Researcher: What surface does the binder cover? The target is a lipoprotein from Natronobacterium, possibly just one domain, and the binder is an 87-residue minibinder.

Target sequence: MSPSTRRTVLVSCATGSLVTGGCMASRSERQDTITLCDVSVHNRQEEPIEAEIRVLEGETIVAETAGEIEPATEDVVDGTETAVFDGLTVPDEDVPSEPGAYHVQMRIAGKEWRELRARDIAPKTEADHVTIDGKIERQQREETKRERRLTLGTVLHSDGCQSV

Starting binder: NDLEPIEFRRKKKGKKLVIEMTNEELYLALKAYFEEKIEIDPDTEKEVKRYKKMFENDPEEIYERLPKKDQEELFSYVNKFLNKLRQ

In silico complex, binder last:
Amino acid sequence: MSPSTRRTVLVSCATGSLVTGGCMASRSERQDTITLCDVSVHNRQEEPIEAEIRVLEGETIVAETAGEIEPATEDVVDGTETAVFDGLTVPDEDVPSEPGAYHVQMRIAGKEWRELRARDIAPKTEADHVTIDGKIERQQREETKRERRLTLGTVLHSDGCQSV
Amino acid sequence: NDLEPIEFRRKKKGKKLVIEMTNEELYLALKAYFEEKIEIDPDTEKEVKRYKKMFENDPEEIYERLPKKDQEELFSYVNKFLNKLRQ
């Protein structure tokens, strides 16, 4: 339904098979990009820990931070015991605001990098705004070794980033 | 025996506060919270019931996507509710 070479095509994306084809976005072009909202790691175990965070685009580090994170504590909030976890956060001004093929790396100092890539997130969801939060926990299976585990997680947003 | 606890989380001054609760505790708290919301503003009943159903399907994800003001309100409500419930 695009007999006119003029403005009919521009006005109606849903008209006809050829115009409908013009409204189809290439899903392979967009499945590797995300918009990062917040990038942080939190310490859920009882010892202080040094951690590092990097945000990369390709091989280039576009943001990074490192620091000591305080041990987990407890507080009573409104009468109920509540766990309190300290964290390390990439400063908001350092987090890229544009969509991109980012990947996020985090580690406990001296250990191997753990990583999440945009392609691991975007192909699984329609949401394009992502908060990345790492968890540092004590590994419980080996009594004679005091091992810590870092696990990367995501929160997906459909309405853009929430304010800080 | 805490099989698969539910966690509600809140940021405060660079820290993350976390409530752990059972599915039953969560259900009771959410029921009370949303019934109170409808009592305060009956015109919102349809919207609140739709939102309550969304929470029942995926409580942690829906909670994490709330605006910060709403997260803080619900977090506080749940803490107060659990304090009374667990007595």

Modeller: It covers several strands and their neighbouring loops. The binder's second strand pairs with the target backbone at A83 and F85, while its fourth helix lies along target residues V77 to T82. Binder residues E7, K11 and K15 form salt bridges with target R44, D38, and E70 and D86, respectively. All structures and outcomes here are computed, and none has been confirmed by experiment.

Researcher: What happens with P67K, in the binder loop before the fourth helix?

Modeller: Predicted binding is weaker. P67 has no consistent contact with the target, and with lysine the binder cannot be placed reliably. Proline restricts the backbone, so it may help position the helix that follows, but the contacts offer no explanation.

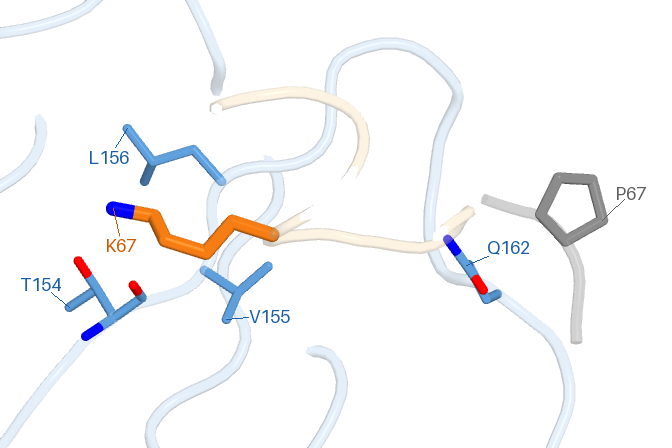
P67K, overlaid on the earlier pose near target T154, V155, L156 and Q162, with the old side chain gray, the new one orange and target residues blue. Dashes in these pictures mark polar contacts in a single prediction; the text goes by what most predictions agree on, which may be fewer bonds.

Researcher: And S76A, in the fourth helix?

Modeller: That candidate is predicted to bind worse. The serine hydrogen bonds to target D78, which alanine cannot do without a hydroxyl. The lost bond is a plausible cause, though the new pose is too uncertain to inspect.

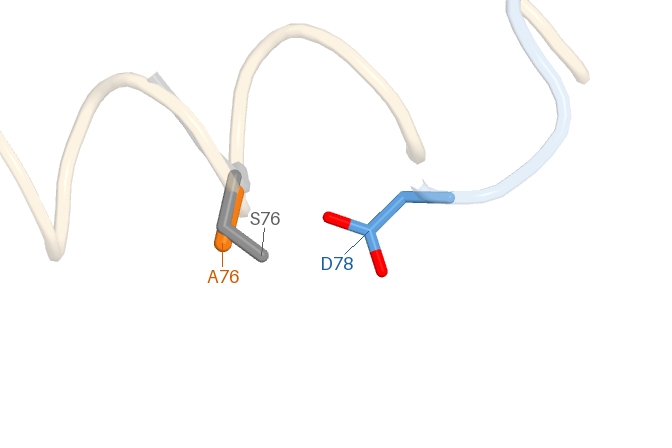
S76A, overlaid on the earlier pose beside target D78.

Researcher: What about N83H, further along that helix?

Modeller: It is predicted to improve binding. N83 rests against target G79, and its backbone hydrogen bonds to T80. Histidine keeps both contacts and adds a hydrogen bond to the backbone of G79. Glycine leaves its backbone accessible, which probably suits a polar ring. N83H enters the working design.

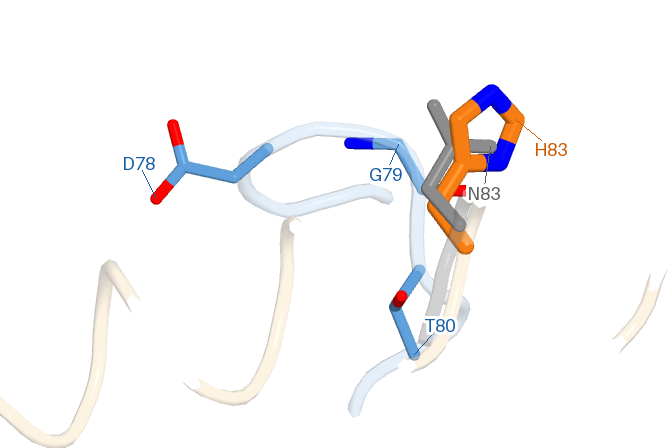
N83H with target D78, G79 and T80.

Researcher: How does E4Q/R65Q fare, in the opening loop and third helix?

Modeller: Predicted binding is stronger. Position 4 makes no lasting target contact with either residue. In the working design, R65 forms a salt bridge with target D159 and a backbone hydrogen bond to Q162; glutamine instead bonds to the backbone of L156. A neutral amide may suit this spot, but the replacements come together, so neither can take the credit. Both are carried forward.

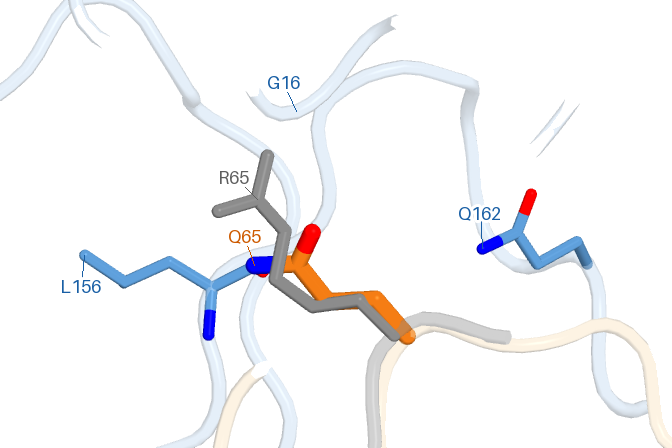
R65Q with target G16, L156 and Q162, the old binder overlaid on the new pose.

Researcher: What does K15Y do in the second strand?

Modeller: Predicted binding is much weaker. K15 lies against target V84 and forms salt bridges with E70 and D86. Tyrosine touches V84 and D86 but has no charge to offer the acids. Binder L17 gains contact with V84, while K16 comes near the like charge of target R44. The lost salt bridges are the likeliest cause.

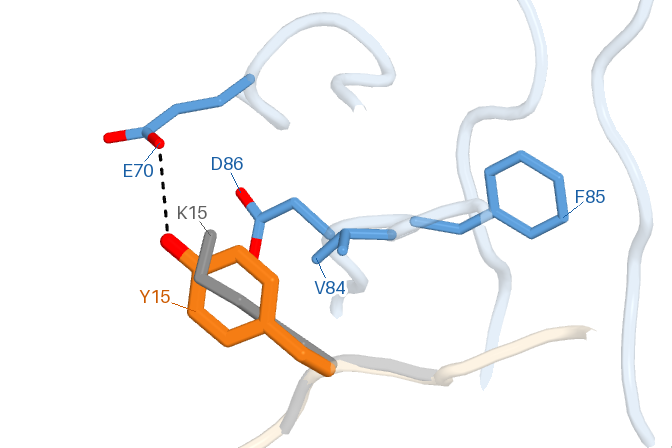
K15Y with target E70, V84, F85 and D86.

Researcher: And L82Y, in the fourth helix?

Modeller: It is predicted to bind far worse. L82 only grazes target T80, and the tyrosine candidate has no dependable placement. The larger ring might disturb the binder's own packing, but that slight contact cannot explain so large an effect.

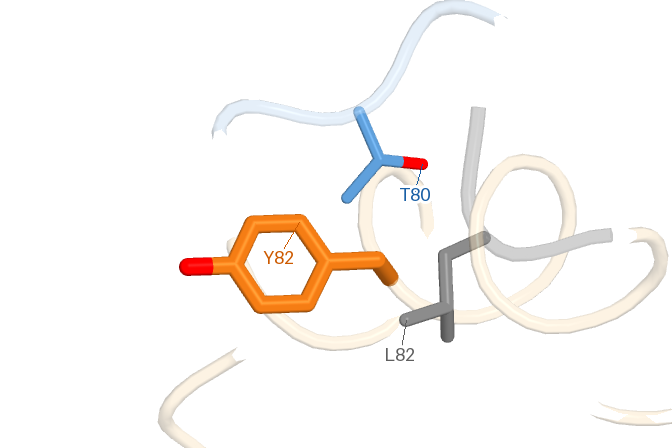
L82Y beside target T80.

Researcher: What comes of F75L/N79Q, both in that helix?

Modeller: The pair is predicted to impair binding greatly. F75 brushes target V77 and T82, and leucine loses that touch. N79 sits against V77 and T80; glutamine keeps the V77 contact and the backbone hydrogen bond to T80, but no longer packs against T80. The binder shifts, and its S76 loses the bond to target D78. The helix may seat less well, though the blame cannot be divided between the replacements.

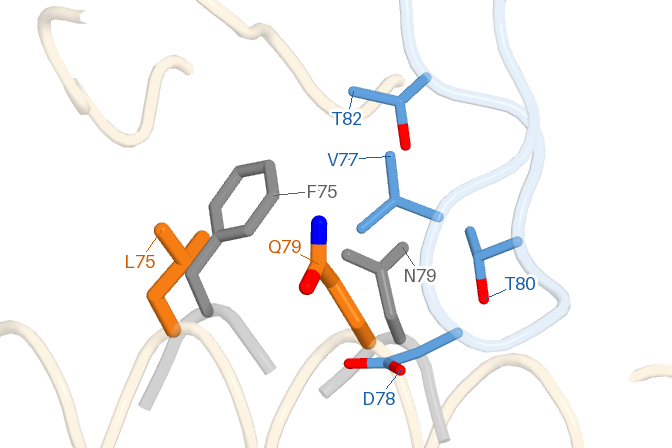
F75L/N79Q with target V77, D78, T80 and T82.

Researcher: How about V18H, in the second strand?

Modeller: Predicted binding is weaker. Like valine, histidine pairs its backbone with target A83 and leans on F85, and it also packs against A83. However, the pose moves and binder K11 loses its salt bridge to target D38. Binder R9 leaves like-charged neighbours, but E7 comes near the acidic target D133. A larger, polar ring may fit beside F85 less comfortably than valine does.

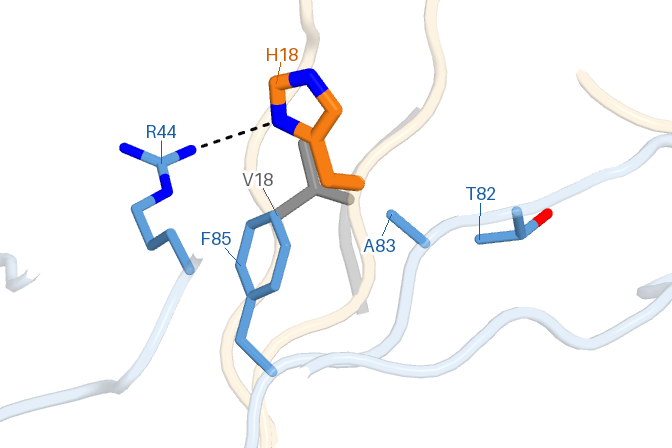
V18H with target R44, T82, A83 and F85.

Researcher: And K16L, in the same strand?

Modeller: This candidate is predicted to bind better. K16 lies against target H42, pairs its backbone with F85 and forms a salt bridge with D133. Leucine gives up the bridge, keeps the other contacts and adds packing against F85. A nonpolar side chain seems to suit these rings.

The pose also shifts. Binder K15 gains packing with target D86, F75 and N79 engage T82, and R9 moves away from the like charge of K135, while the N79 contact with V77 and the H83 backbone bond to T80 are lost. K16L joins the working design.

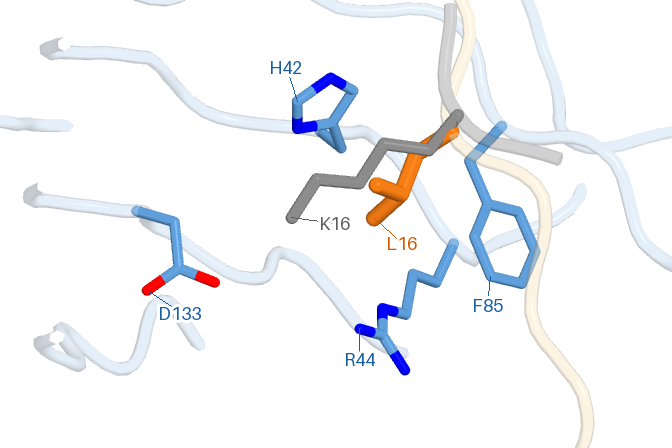
K16L with target H42, R44, F85 and D133.

Researcher: What does I62L do in the third helix?

Modeller: It is predicted to impair binding. Neither residue holds a contact with the target, so the interface does not explain it. The different branching might alter packing within the binder.

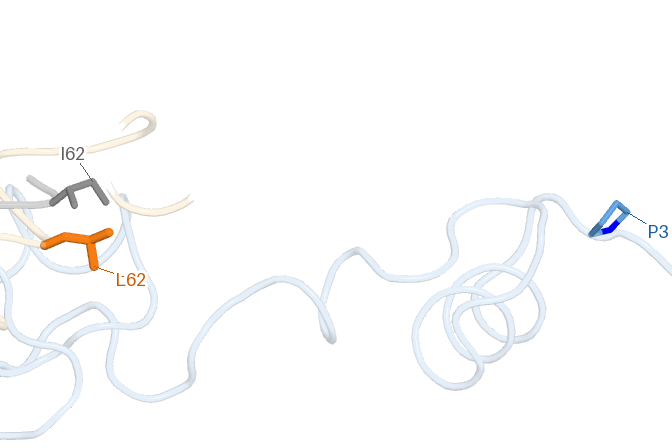
I62L near target P3.

Researcher: Back in the second strand, what about V18W?

Modeller: The candidate is predicted to bind worse. Tryptophan keeps valine's backbone pairing with target A83 and its contact with F85, and also reaches R44. As with histidine, extra contact brings no predicted gain, which suggests that a compact side chain fits better here.

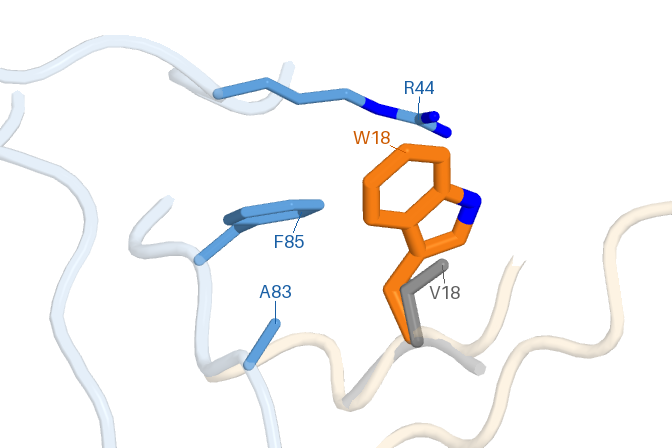
V18W with target R44, A83 and F85.

Researcher: And V18I/K68S, with the second replacement in the fourth helix?

Modeller: Predicted binding is far weaker. Isoleucine reproduces valine's contacts with target A83 and F85. K68 lightly touches target Q162, S163 and V164, whereas serine grazes only Q162. Extra bulk at 18 or reduced reach at 68 could contribute, but they cannot be separated, and such small contact changes hardly account for the size of the drop.

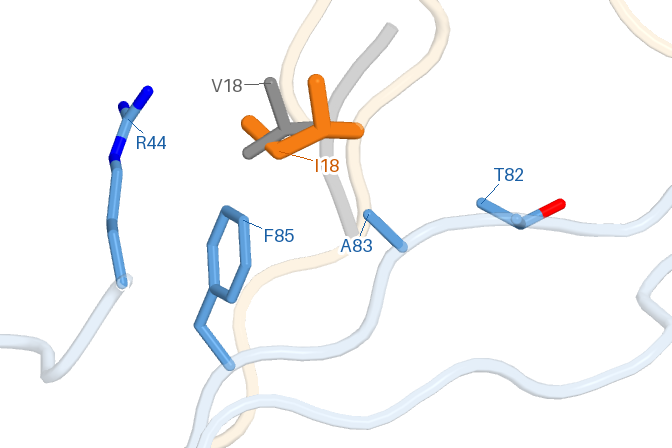
V18I with target R44, T82, A83 and F85.

Researcher: How does K11L/K68F turn out, in the first strand and fourth helix?

Modeller: It is predicted to bind worse. K11 has a salt bridge to target D38 and a hydrogen bond to S40; leucine can form neither and merely skims D38 and H42. Phenylalanine at 68 loses lysine's light contact with the target's tail. The binder moves, regaining contacts from N79 to V77 and H83 to the T80 region through its backbone, but losing packing at target D86, T82 and T80. Removing the K11 bonds looks costly, though its share is unknown.

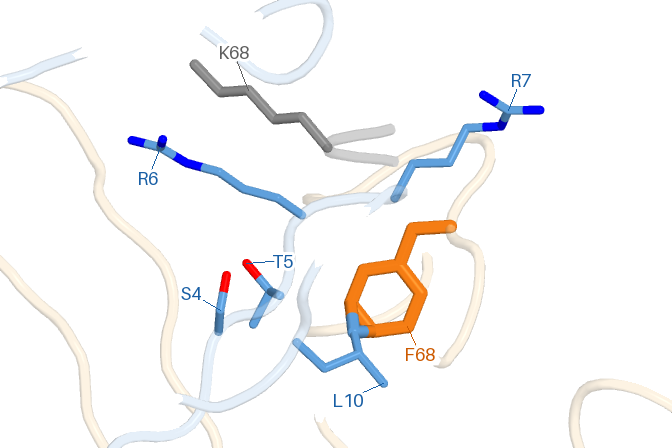
K68F with target S4, T5, R6, R7 and L10, the old binder overlaid on the new pose.

Researcher: What about K68V alone?

Modeller: Predicted binding is weaker. Valine sits more firmly against target Q162 and S163 than lysine does, but misses V164. Binder N79 gains contact with target V77 and loses its bond to T82, while K15 and H83 lose packing with D86 and T80. Serine, phenylalanine and valine all lack lysine's charge and flexible reach, which may matter here, although only valine appears on its own.

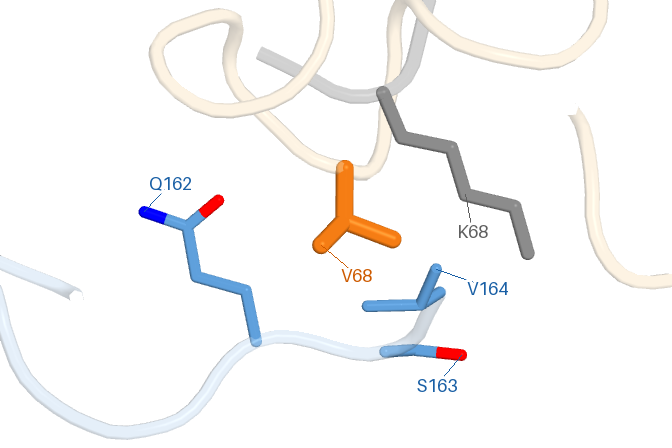
K68V with target Q162, S163 and V164.

Researcher: And E64L, in the third helix?

Modeller: That replacement is predicted to improve binding. E64 lies against target R6 and V155, and leucine keeps only V155, a nonpolar partner that probably suits it better than it suits a carboxylate. Elsewhere, binder I19 meets target T80, Q71 bonds to the backbone of S163, and H83 recovers its backbone bond to T80 while ceasing to pack against it. Binder F75 and N79 let go of T82. E64L stays in the working design.

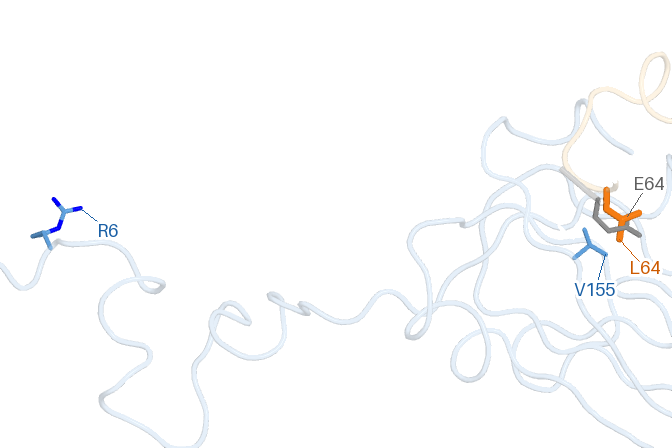
E64L with target R6 and V155.

Researcher: What does K69E do in the fourth helix?

Modeller: Predicted binding is essentially unchanged. Neither side chain engages the target, which probably explains why reversing the charge matters so little. The working design keeps K69.

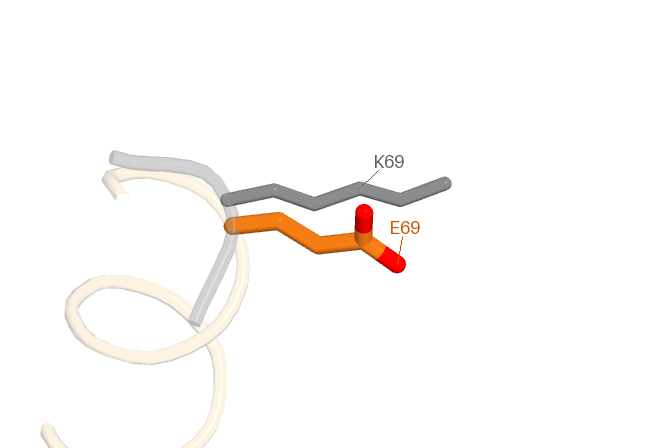
K69E, with no target residue close enough to be drawn.

Researcher: How about I19K/S76K, in the second strand and fourth helix?

Modeller: The pair is predicted to bind much worse. I19 simply rests on target T80, while lysine touches and hydrogen bonds to T80 and T82, and bonds to the backbone of E81. At 76, lysine lies against target D78 without replacing serine's hydrogen bond, despite their opposite charges. Binder N79 loses its hold on T80, and R9 loses a salt bridge to target D133. The result fits the importance of serine suggested by S76A, but K19 might also displace N79.

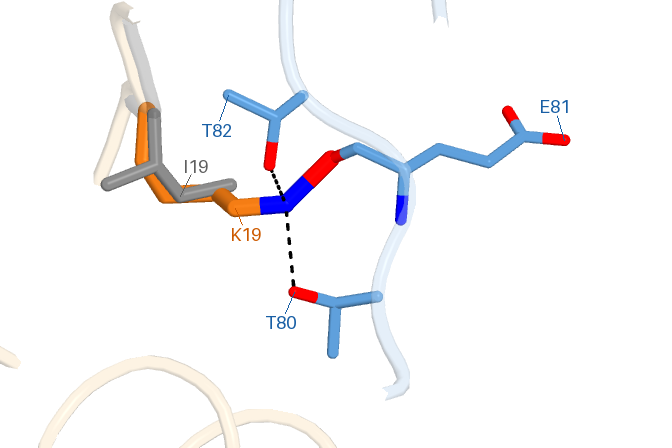
I19K with target T80, E81 and T82.

Researcher: And V18Q, in the second strand?

Modeller: It is predicted to impair binding. Glutamine keeps the pairing with target A83 and the contact with F85. Binder N79 gains contact with V77 and R9 moves away from R44, but K11 loses its bridge to D38 and I19 leaves T80. Every alternative at 18 is larger than valine, so size may be the common problem, although isoleucine never appears alone.

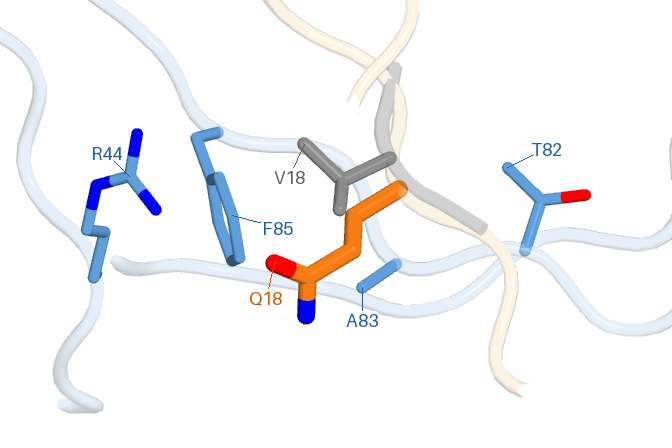
V18Q with target R44, T82, A83 and F85.

Researcher: Which design comes out best overall?

Modeller: The one carrying E4Q/K16L/E64L/R65Q/N83H. It is predicted to bind far better than the starting binder, and its interface is modelled with confidence.

Final binder: NDLQPIEFRRKKKGKLLVIEMTNEELYLALKAYFEEKIEIDPDTEKEVKRYKKMFENDPEEIYLQLPKKDQEELFSYVNKFLHKLRQ

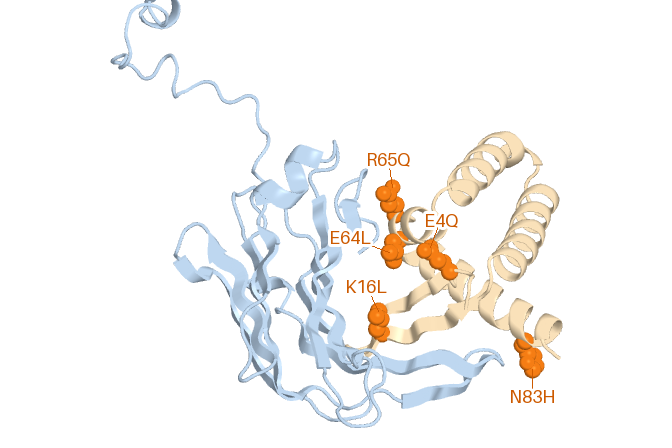
The whole final complex, with the target pale blue, the binder pale orange and side chains that differ from the start as orange spheres.

Researcher: So what does this target want from a binder?

Modeller: The predictions favor a strand paired with target A83 and F85, with leucine at binder position 16 against H42 and F85, and compact valine at 18. Around it they favor complementary charges: binder K15 facing E70 and D86 above all, with K11 facing D38, E7 facing R44 and R9 facing D133.

Along target V77 to T80, they favor polar helix residues: S76 bonding to D78, N79 against T80, and H83 bonding to the backbone of G79. Near the target's tail, they favor nonpolar L64 against V155 and lysine at 68. Q65 bonds to the L156 backbone, though its predicted benefit cannot be separated from that of Q4.

They argue against enlarging binder position 18, removing the charge at 15 or losing the hydroxyl at 76. They also favor retaining binder I62, P67 and L82, which have little or no target contact. Added contacts alone are a poor guide, since several candidates gain them and are still predicted to bind worse.